# Nanobody design against a DM13 domain-containing protein

The target is a DM13 domain-containing protein from an unclassified Leptolyngbya.

Target sequence: MSTFSGLEGHTTTGSIGVAVIAGVGGDLAFQNFQTDADTSDLRAYLTIRGDLSKRTVDLGALQQTSGSFNVPFPDDTDISLFNVLIVKSGDRCIGKAHIA

Starting nanobody, numbered sequentially along the chain: QVQLQESGGGLVQAGGSLKLSCTASGLTSSIKAMGWFRQIARKKREFVASIRVGTGHTNYLDSVKGRFIISRDDAKNTLYLQMNSLKPEDTAVYYCAAFAFVFSGSSFLPKEYWGQGTQVTVSS

Predicted complex (target, then binder):
Amino acid sequence: MSTFSGLEGHTTTGSIGVAVIAGVGGDLAFQNFQTDADTSDLRAYLTIRGDLSKRTVDLGALQQTSGSFNVPFPDDTDISLFNVLIVKSGDRCIGKAHIA
Amino acid sequence: QVQLQESGGGLVQAGGSLKLSCTASGLTSSIKAMGWFRQIARKKREFVASIRVGTGHTNYLDSVKGRFIISRDDAKNTLYLQMNSLKPEDTAVYYCAAFAFVFSGSSFLPKEYWGQGTQVTVSS
């Protein structure tokens, strides 16, 4: 499990777990997630080193914005290519966690 | 206890079709995907097809795309594999599987459940 750190002056806390089965896909487990950012438009991205201008996977809008919940990622995602999860609120990056 | 039972295997001529079924019991809400795998004699078990619970999203081994169709009937707790245009290289034991993603202590881990397999033999 890796912990979140805040970005752009925001406090974002919690931890992330990753489980995957080849050919099937996987889940990201958000644990005790919380942020002081606006939660009306939270989206998550898999990135390489936190760089949103490079290859990313858009995990979509978070259906739950606090607490513990899972976010599935597509089976055609090679999770080993990505090492940082970024959470955005609107246009702002508000938290990150290492996943690998 | 999750239990999986396959059926529908058999002998079929090349170009033919078979439909495999897998009846599941003891499924929990933690089951997130189901799939079919096969073991060709003296080879490692290989992925054939999967379906995500909820979204219904499917994935296929490249060599079976367009020929095999995975589907699930939630009301019957049954997973299917429609196998069309069968080739001798599809000969294998086919296994049904179910997958969960669970915590064991602080570790988030995949958990796998397997059936006993059903033989599919495709004659030339």
């Amino acid at each position: 499990m890796s912990t979140f750190s805040g970005l752009e002056g925001h406090t974002t806390t919690g931890s992330i777990g990753v489980a995957v089965i080849a050919g099937v896909g996987g889940d990201l487990a958000f644990q005790n997630f919380q942020t002081d950012a606006d939660t009306s438009d939270l989206r998550a991205y898999l990135t390489i080193r936190g760089d949103l201008s490079k290859r990313t996977v858009d995990l979509g809008a978070l259906q739950q914005t606090s607490g513990s919940f899972n976010v599935p990622f597509p089976d055609d995602t090679d999770i080993s290519l990505f090492n940082v999860l970024i959470v955005k609120s609107g246009d702002r990056c508000i938290g990150k966690a290492h996943i690998a | 206890q999750v239990q999986l039972q396959e059926s529908g295997g058999g002998l079929v001529q090349a170009g033919g079709s078979l439909k495999l079924s897998c009846t599941a019991s003891g499924l929990t809400s933690s089951i997130k995907a189901m799939g079919w795998f096969r073991q060709i004699a003296r080879k490692k078990r290989e992925f054939v097809a999967s379906i995500r619970v909820g979204t219904g999203h499917t994935n296929y081994l490249d060599s079976v795309k367009g020929r095999f169709i995975i589907s699930r009937d939630d009301a019957k707790n049954t997973l299917y594999l429609q196998m069309n245009s069968l080739k001798p290289e599809d000969t294998a034991v086919y296994y049904c599987a179910a997958f969960a993603f669970v915590f064991s202590g602080s570790s988030f881990l995949p958990k796998e459940y397997w059936g006993q397999g059903t033989q599919v033999t495709v004659s030339s």

All structures and binding outcomes here are computed, not measured.

## Round 1

Q: Might the nanobody with S50L and F101Y be expected to bind the target more poorly?

A: Yes, far poorer binding is expected, with no reliable placement on the target. In the parent sequence, CDR2's Ser50 hydrogen-bonds to the backbone of target Gly23, while CDR3's Phe101 lies against target Ala19, Ile21, Gly26 and Asp27. Leucine cannot make that bond, and tyrosine adds a hydroxyl to a partly nonpolar patch. Either swap could be responsible.

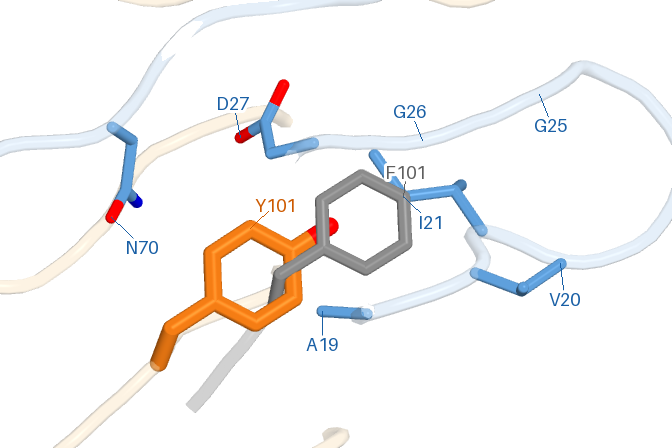
F101Y near target Ala19, Ile21, Gly26 and Asp27, with the old side chain gray, the new one orange and target residues blue. Dashes in these pictures mark polar contacts in a single prediction; the description keeps to bonds found in a majority of the models.

## Round 2

Q: Is the F99V, F108Y variant a weaker or stronger partner for the target?

A: Much weaker, the prediction suggests, and its position is uncertain. In CDR3, Phe99 covers target Ile21 and Val24, and Phe108 spans target Gly17, Val18, Ala19, Asp27 and Ala29. Valine may be too short to reach, and tyrosine's hydroxyl may be costly to bury.

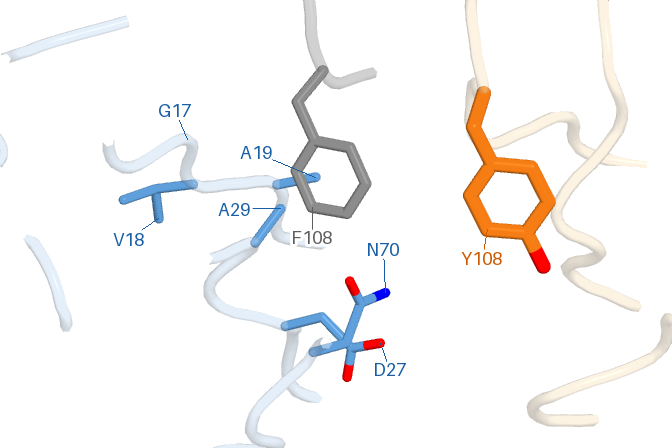
F108Y near target Gly17, Ala19 and Ala29, with the variant laid onto the earlier design's pose.

## Round 3

Q: Could you check whether F101I with S106G gives the target a stronger partner than the parent sequence?

A: No, a far weaker one is predicted, without a dependable binding mode. Isoleucine keeps position 101 nonpolar but replaces a flat ring with a branched chain. Ser106 only grazes target Met1, though glycine there could loosen CDR3.

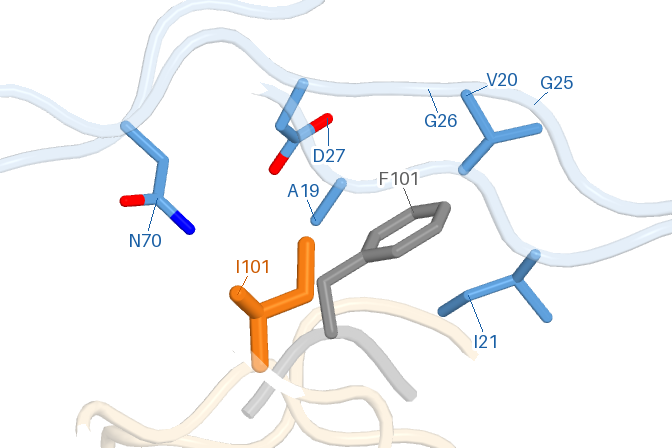
F101I near target Ala19, Ile21, Gly26 and Asp27.

## Round 4

Q: If F101W and S106D went into the binder, would the complex be more or less stable?

A: Less stable, as modelled. Trp101 meets the same target residues as phenylalanine, and Asp106 brushes target Met1 as serine does. Binder Asn59 loses its hydrogen bond to target Asp75. The contacts near the swaps do little to explain the drop.

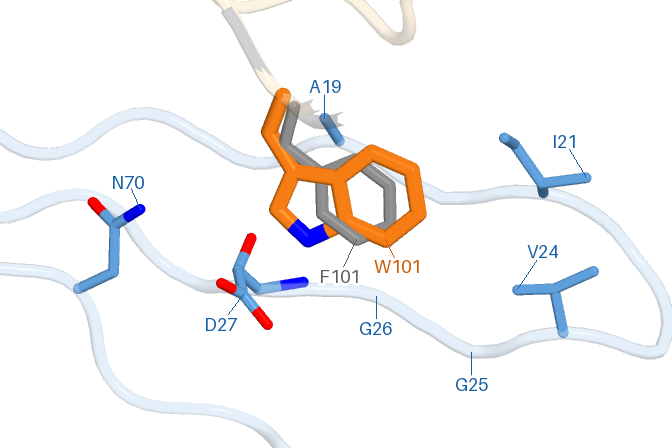
F101W near target Ala19, Ile21, Gly26 and Asp27.

## Round 5

Q: Is binding to the target preserved in the N59R, F101Y variant?

A: No, predicted binding is greatly reduced. In CDR2, Arg59 keeps asparagine's hydrogen bond to the target Gly23 backbone but not the one to target Asp75, despite its complementary charge. Tyr101 loses target Gly26, Ser50 loses its bond to target Gly23, and Phe108 leaves target Asp27. Larger side chains may disturb the close fit.

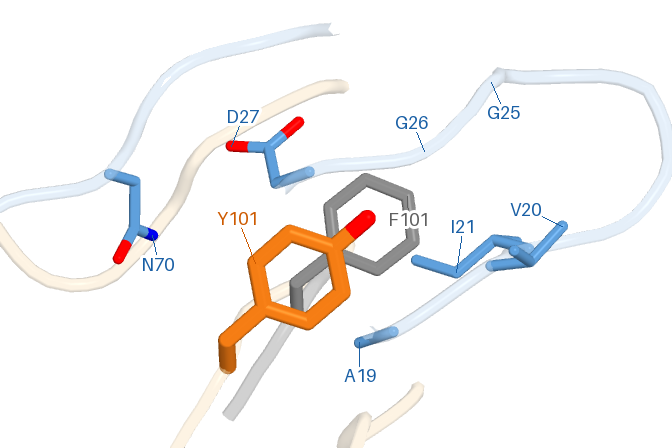
F101Y near target Ala19, Ile21, Gly26 and Asp27.

## Round 6

Q: Might the K32S, H57R variant be expected to bind more poorly?

A: Yes, poorer binding is expected. Lys32 in CDR1 has no lasting target contact, and serine only skims target Asp27. His57 in CDR2 hydrogen-bonds to target Asp75, whereas arginine merely grazes target Phe73, Pro74 and Asp75. Losing that bond with little in return may explain the result.

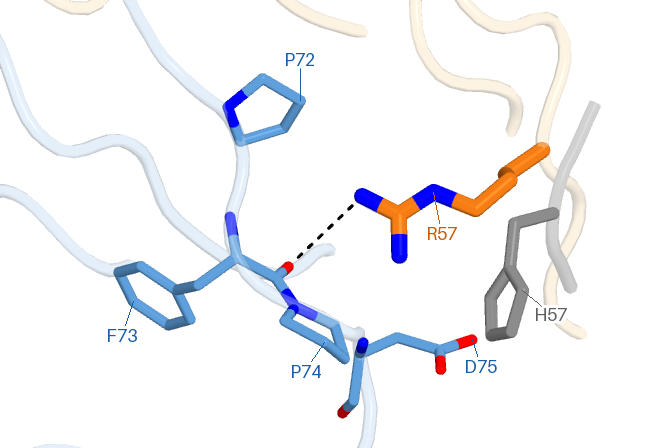
H57R near target Phe73, Pro74 and Asp75.

## Round 7

Q: Is the S50N, F103Y variant a weaker or stronger partner?

A: Far weaker, by prediction. Asn50 retains the bond to target Gly23 but leaves target Val24. In CDR3, Tyr103 keeps target Met1 and Gln31 but loses target Ala29. Framework Phe47 also parts from target Gly23, and Arg52 and His57 lose their hydrogen bonds to target Gly26 and Asp75. These modest enlargements seem to unsettle the wider interface.

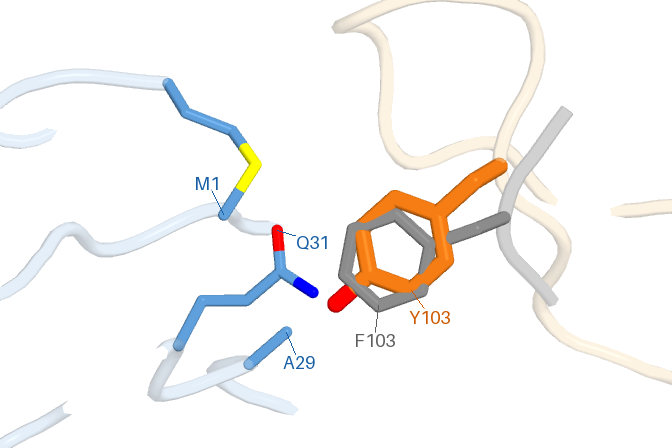
F103Y near target Met1, Ala29 and Gln31.

## Round 8

Q: Do F101V and F108W give the target a stronger partner than the parent sequence?

A: No, a much weaker one is computed, with no trustworthy placement. Both original rings lie against the target strand that carries Ala19. Shrinking one and enlarging the other keeps them hydrophobic, so shape probably matters too.

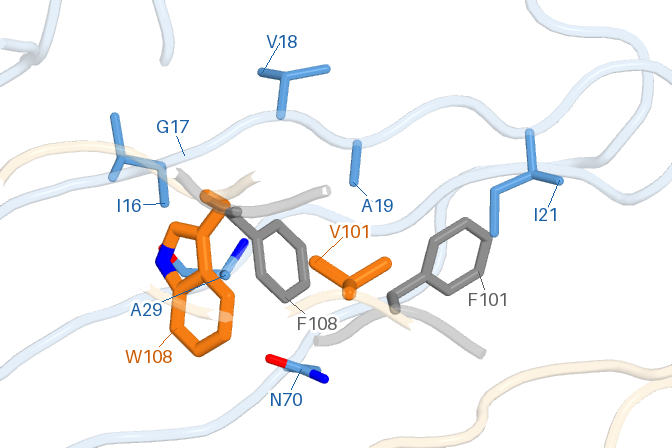
F108W and F101V near target Gly17, Ala19, Ile21 and Ala29.

## Round 9

Q: If F108K and L109A went into the binder, would the complex be more or less stable?

A: Much less stable, as predicted. Lys108 holds none of phenylalanine's contacts, and Ala109 loses leucine's light touch on target Ala19. Framework Phe37 and Phe47 gain target Val24, but Ser50 loses its bond to target Gly23 and Phe103 leaves target Met1. A charged side chain probably makes a poor cover for the largely nonpolar strand surface.

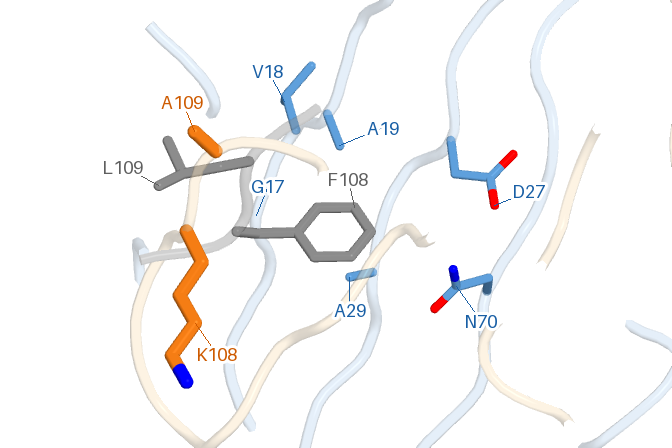
F108K and L109A near target Gly17, Val18, Ala19 and Ala29.

## Round 10

Q: Is binding preserved in the K32W, F99L variant?

A: It is predicted to be preserved and improved, and this variant becomes the parent sequence. Where lysine makes no steady contact, Trp32 rests against target Ala19, Ile21, Val24 and Asp27. Leu99 keeps phenylalanine's hold on target Ile21 and Val24. The broad indole ring plausibly drives the gain by covering nonpolar surface, though neither swap is tested alone.

The binder also shifts. Phe47 gains target Val24, Arg52 meets target Pro72, and Asn59 bonds to the target Val24 backbone. Ser50's hydrogen bond to target Gly23 disappears, as do those from His57 and Asn59 to target Asp75, so these appear dispensable in the new arrangement.

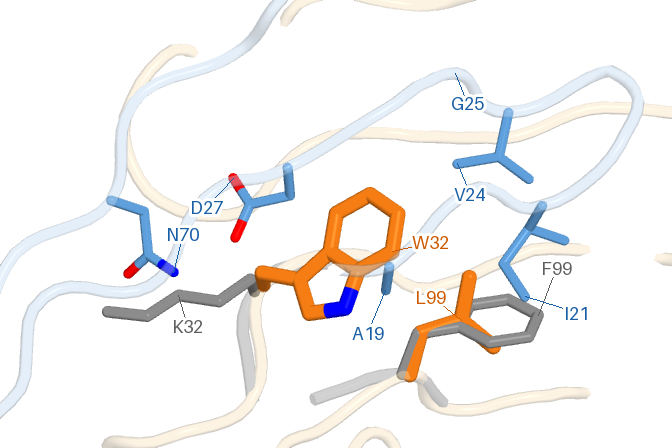
K32W and F99L near target Ala19, Ile21, Val24 and Asp27, with the old binder laid onto the new pose.

## Round 11

Q: Might the R52K, P110L variant be expected to bind more poorly?

A: Yes, far poorer binding is expected. In CDR2, Lys52 keeps arginine's salt bridge to target Asp27 and meets target Val24, but loses target Pro72 and the bond to the target Gly26 backbone. Replacing CDR3's Pro110 moves its contact from target Ala19 to Ile21. Trp32 gains contacts, including a hydrogen bond to target Asp27, while Phe101 leaves target Gly17 and Val18 and Phe47 leaves target Val24. Arginine's branched tip and proline's rigidity may both matter.

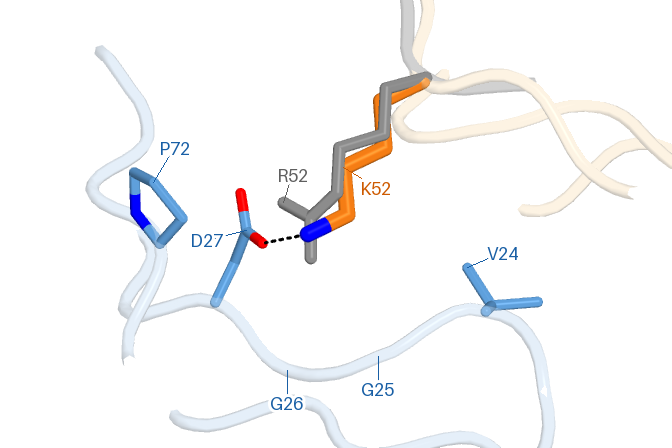
R52K near target Gly26, Asp27 and Pro72.

## Round 12

Q: Is the F103H, P110Y variant a weaker or stronger partner?

A: Much weaker, the model indicates, with no convincing docked position. Phe103 now lies against target Ser15 and Gln31, and Pro110 against target Ala19. Histidine is smaller and more polar than phenylalanine, while tyrosine may crowd the space proline occupies.

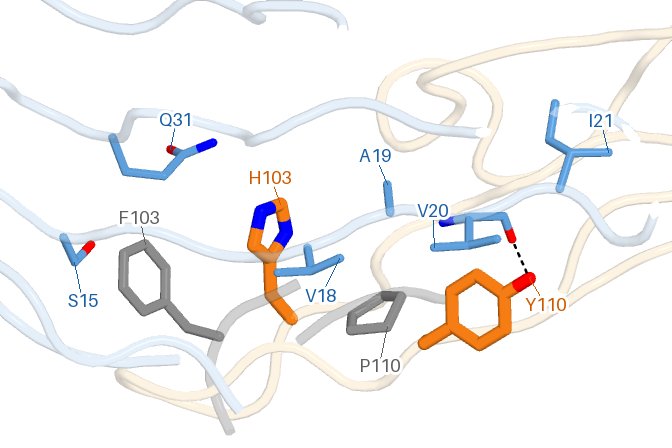
P110Y and F103H near target Ser15, Ala19 and Gln31.

## Round 13

Q: Could you check whether F103R with F108M gives the target a stronger partner than the parent sequence?

A: No, a far weaker one is predicted. Arg103 only brushes target Gln31 and Asn32. Phe108 covers target Ile16, Ala29 and Gln31, but methionine keeps just Gln31. Trp32 gains target Gly25 and Gly26, and Phe101 gains target Asp27, apparently too little compensation. Flexible chains seem to cover these strands less well than rings.

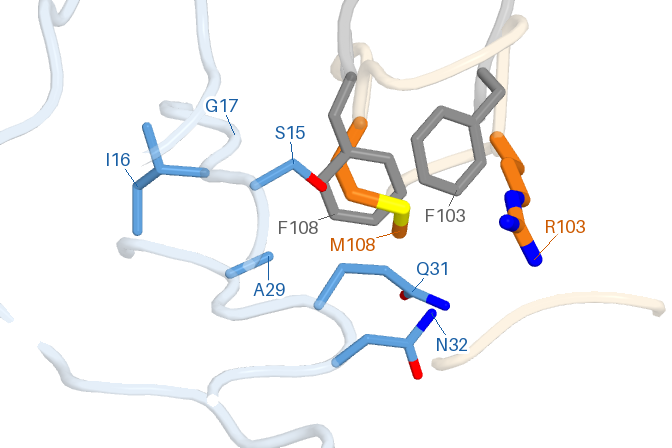
F108M and F103R near target Ile16, Ala29, Gln31 and Asn32.

## Round 14

Q: If R52N and F108I went into the binder, would the complex be more or less stable?

A: Far less stable in the model, which cannot place the binder with confidence. Short, neutral asparagine cannot reproduce Arg52's salt bridge to target Asp27, and isoleucine lacks Phe108's broad face. Either loss could account for the result.

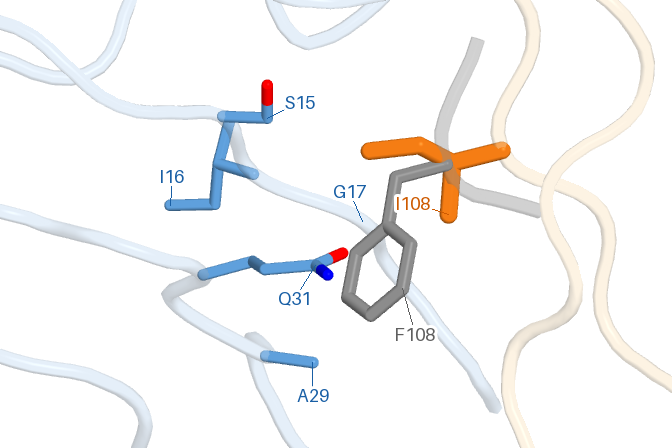
F108I near target Ile16, Ala29 and Gln31.

## Round 15

Q: Is binding preserved in the S50K, S106I variant?

A: No, computed binding falls sharply and the binding mode is unresolved. Ser50 sits against target Val24, where a long, charged lysine may not fit. Ser106 has no persistent target contact, so isoleucine's contribution is unclear.

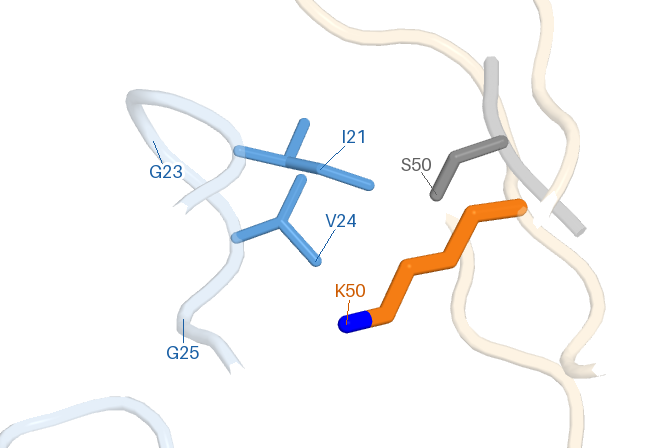
S50K near target Ile21, Gly23 and Val24.

## Round 16

Q: Might the L99F, E112T variant be expected to bind more poorly?

A: No, it is expected to bind better, and it becomes the parent sequence. The restored Phe99 meets target Ile21 and Val24, just as leucine does. In CDR3, Glu112 presses against target Ile21, whereas threonine only grazes it. Removing a charge beside that nonpolar residue may help, as may the larger ring, but the contacts do not settle which.

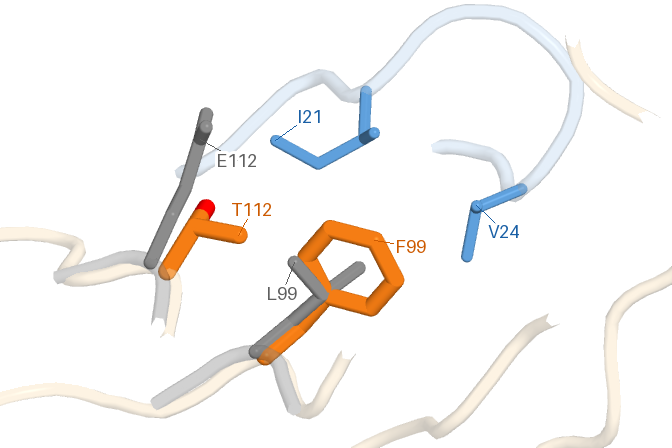
L99F and E112T near target Ile21 and Val24.

## Round 17

Q: Is the F101V, P110L variant a weaker or stronger partner?

A: Much weaker, by prediction. Phe101 spans target Gly17, Val18, Ala19 and Ala29, while valine reaches only Ala29. Leu110 keeps proline's contact with target Ala19. Elsewhere contacts reshuffle: Asn59, for example, trades its bond to target Gly23 for one to Asp75, and Arg52 leaves target Pro72. Lost coverage at 101 is a plausible cause, though losing proline could also alter the loop.

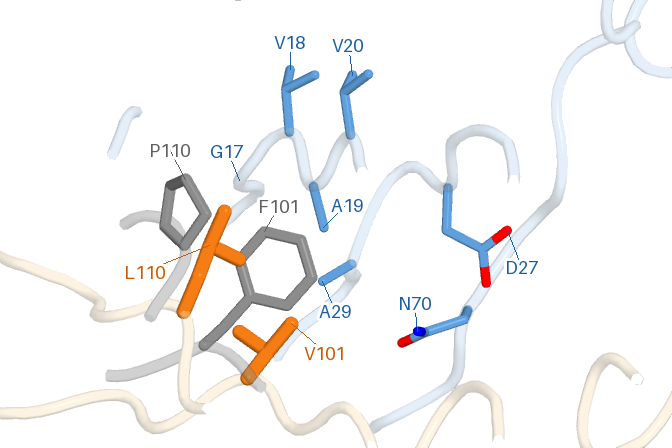
F101V and P110L near target Gly17, Val18, Ala19 and Ala29.

## Round 18

Q: Do F101K and S106E give the target a stronger partner than the parent sequence?

A: No, a far weaker one is modelled, without a reliable placement. Lysine brings a charge to the nonpolar patch under Phe101, which is probably unfavorable. Glutamate adds another at position 106, where serine just skims target Ser2.

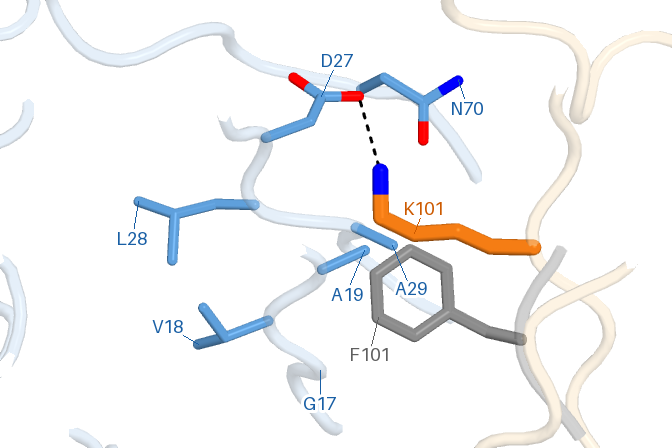
F101K near target Gly17, Val18, Ala19 and Ala29.

## Round 19

Q: If F99L and F103S went into the binder, would the complex be more or less stable?

A: Much less stable, as computed. Leu99 retains target Ile21 and Val24, but Ser103 loses target Ser15 and scarcely reaches Gln31. Arg52 leaves target Pro72, and Asn59 loses its bond to target Gly23. Since leucine is tolerated in round 10, losing the ring at 103 is the likelier main cause.

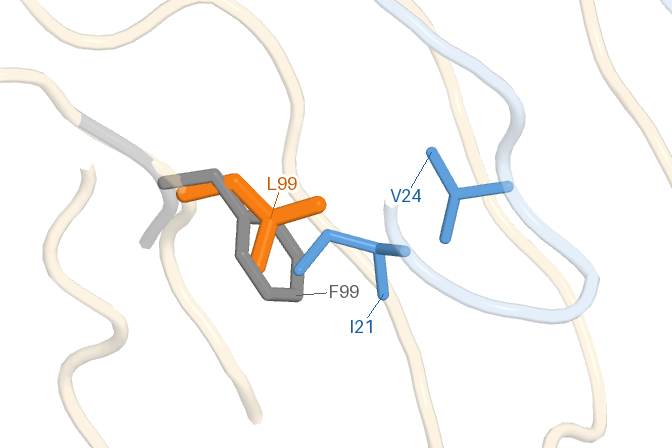
F99L near target Ile21 and Val24.

## What the target wants from a binder

The best design comes from round 16 and carries K32W and E112T, with position 99 back at phenylalanine. It is predicted to bind far better than the start, through a confidently modelled interface.

Final sequence: QVQLQESGGGLVQAGGSLKLSCTASGLTSSIWAMGWFRQIARKKREFVASIRVGTGHTNYLDSVKGRFIISRDDAKNTLYLQMNSLKPEDTAVYYCAAFAFVFSGSSFLPKTYWGQGTQVTVSS

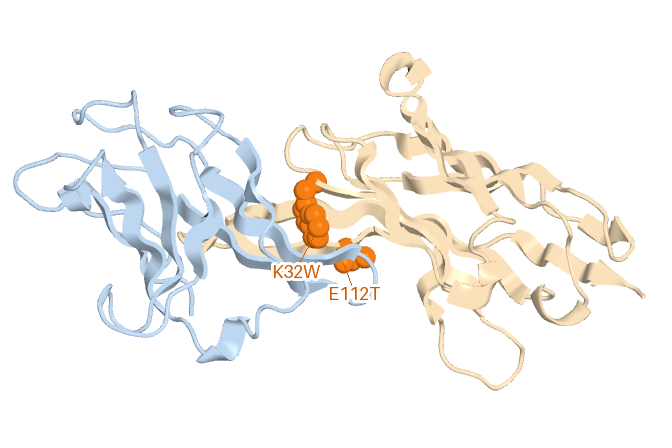
The final complex, with the target pale blue, the binder pale orange and the side chains at K32W and E112T as orange spheres.

The predictions favor broad, nonpolar side chains over the target's strands. Binder Trp32 covers target Ala19, Ile21, Val24, Gly25, Asp27 and Asn70. Position 99 meets target Ile21 and Val24 with phenylalanine or leucine. Phe101 lies over target Gly17 to Ala19 and Ala29, Phe103 over Ser15 and Gln31, and Phe108 over Ile16, Gly17, Ala29 and Gln31. Pro110 rests on target Ala19, and the best design has a small, neutral residue at 112, near target Ile21.

Around target Gly23 and Val24, the predictions favor binder Phe47, a small Ser50 and a backbone-bonding Asn59. They also favor arginine at 52, which forms a salt bridge with target Asp27, bonds to the Gly26 backbone and touches Pro72.

They argue against enlarging Ser50, replacing Arg52 or Pro110, or exchanging the phenylalanines at 101, 103 and 108, even for other aromatics. Every round pairs two swaps, so these preferences are inferences from combinations, not proof about any single position.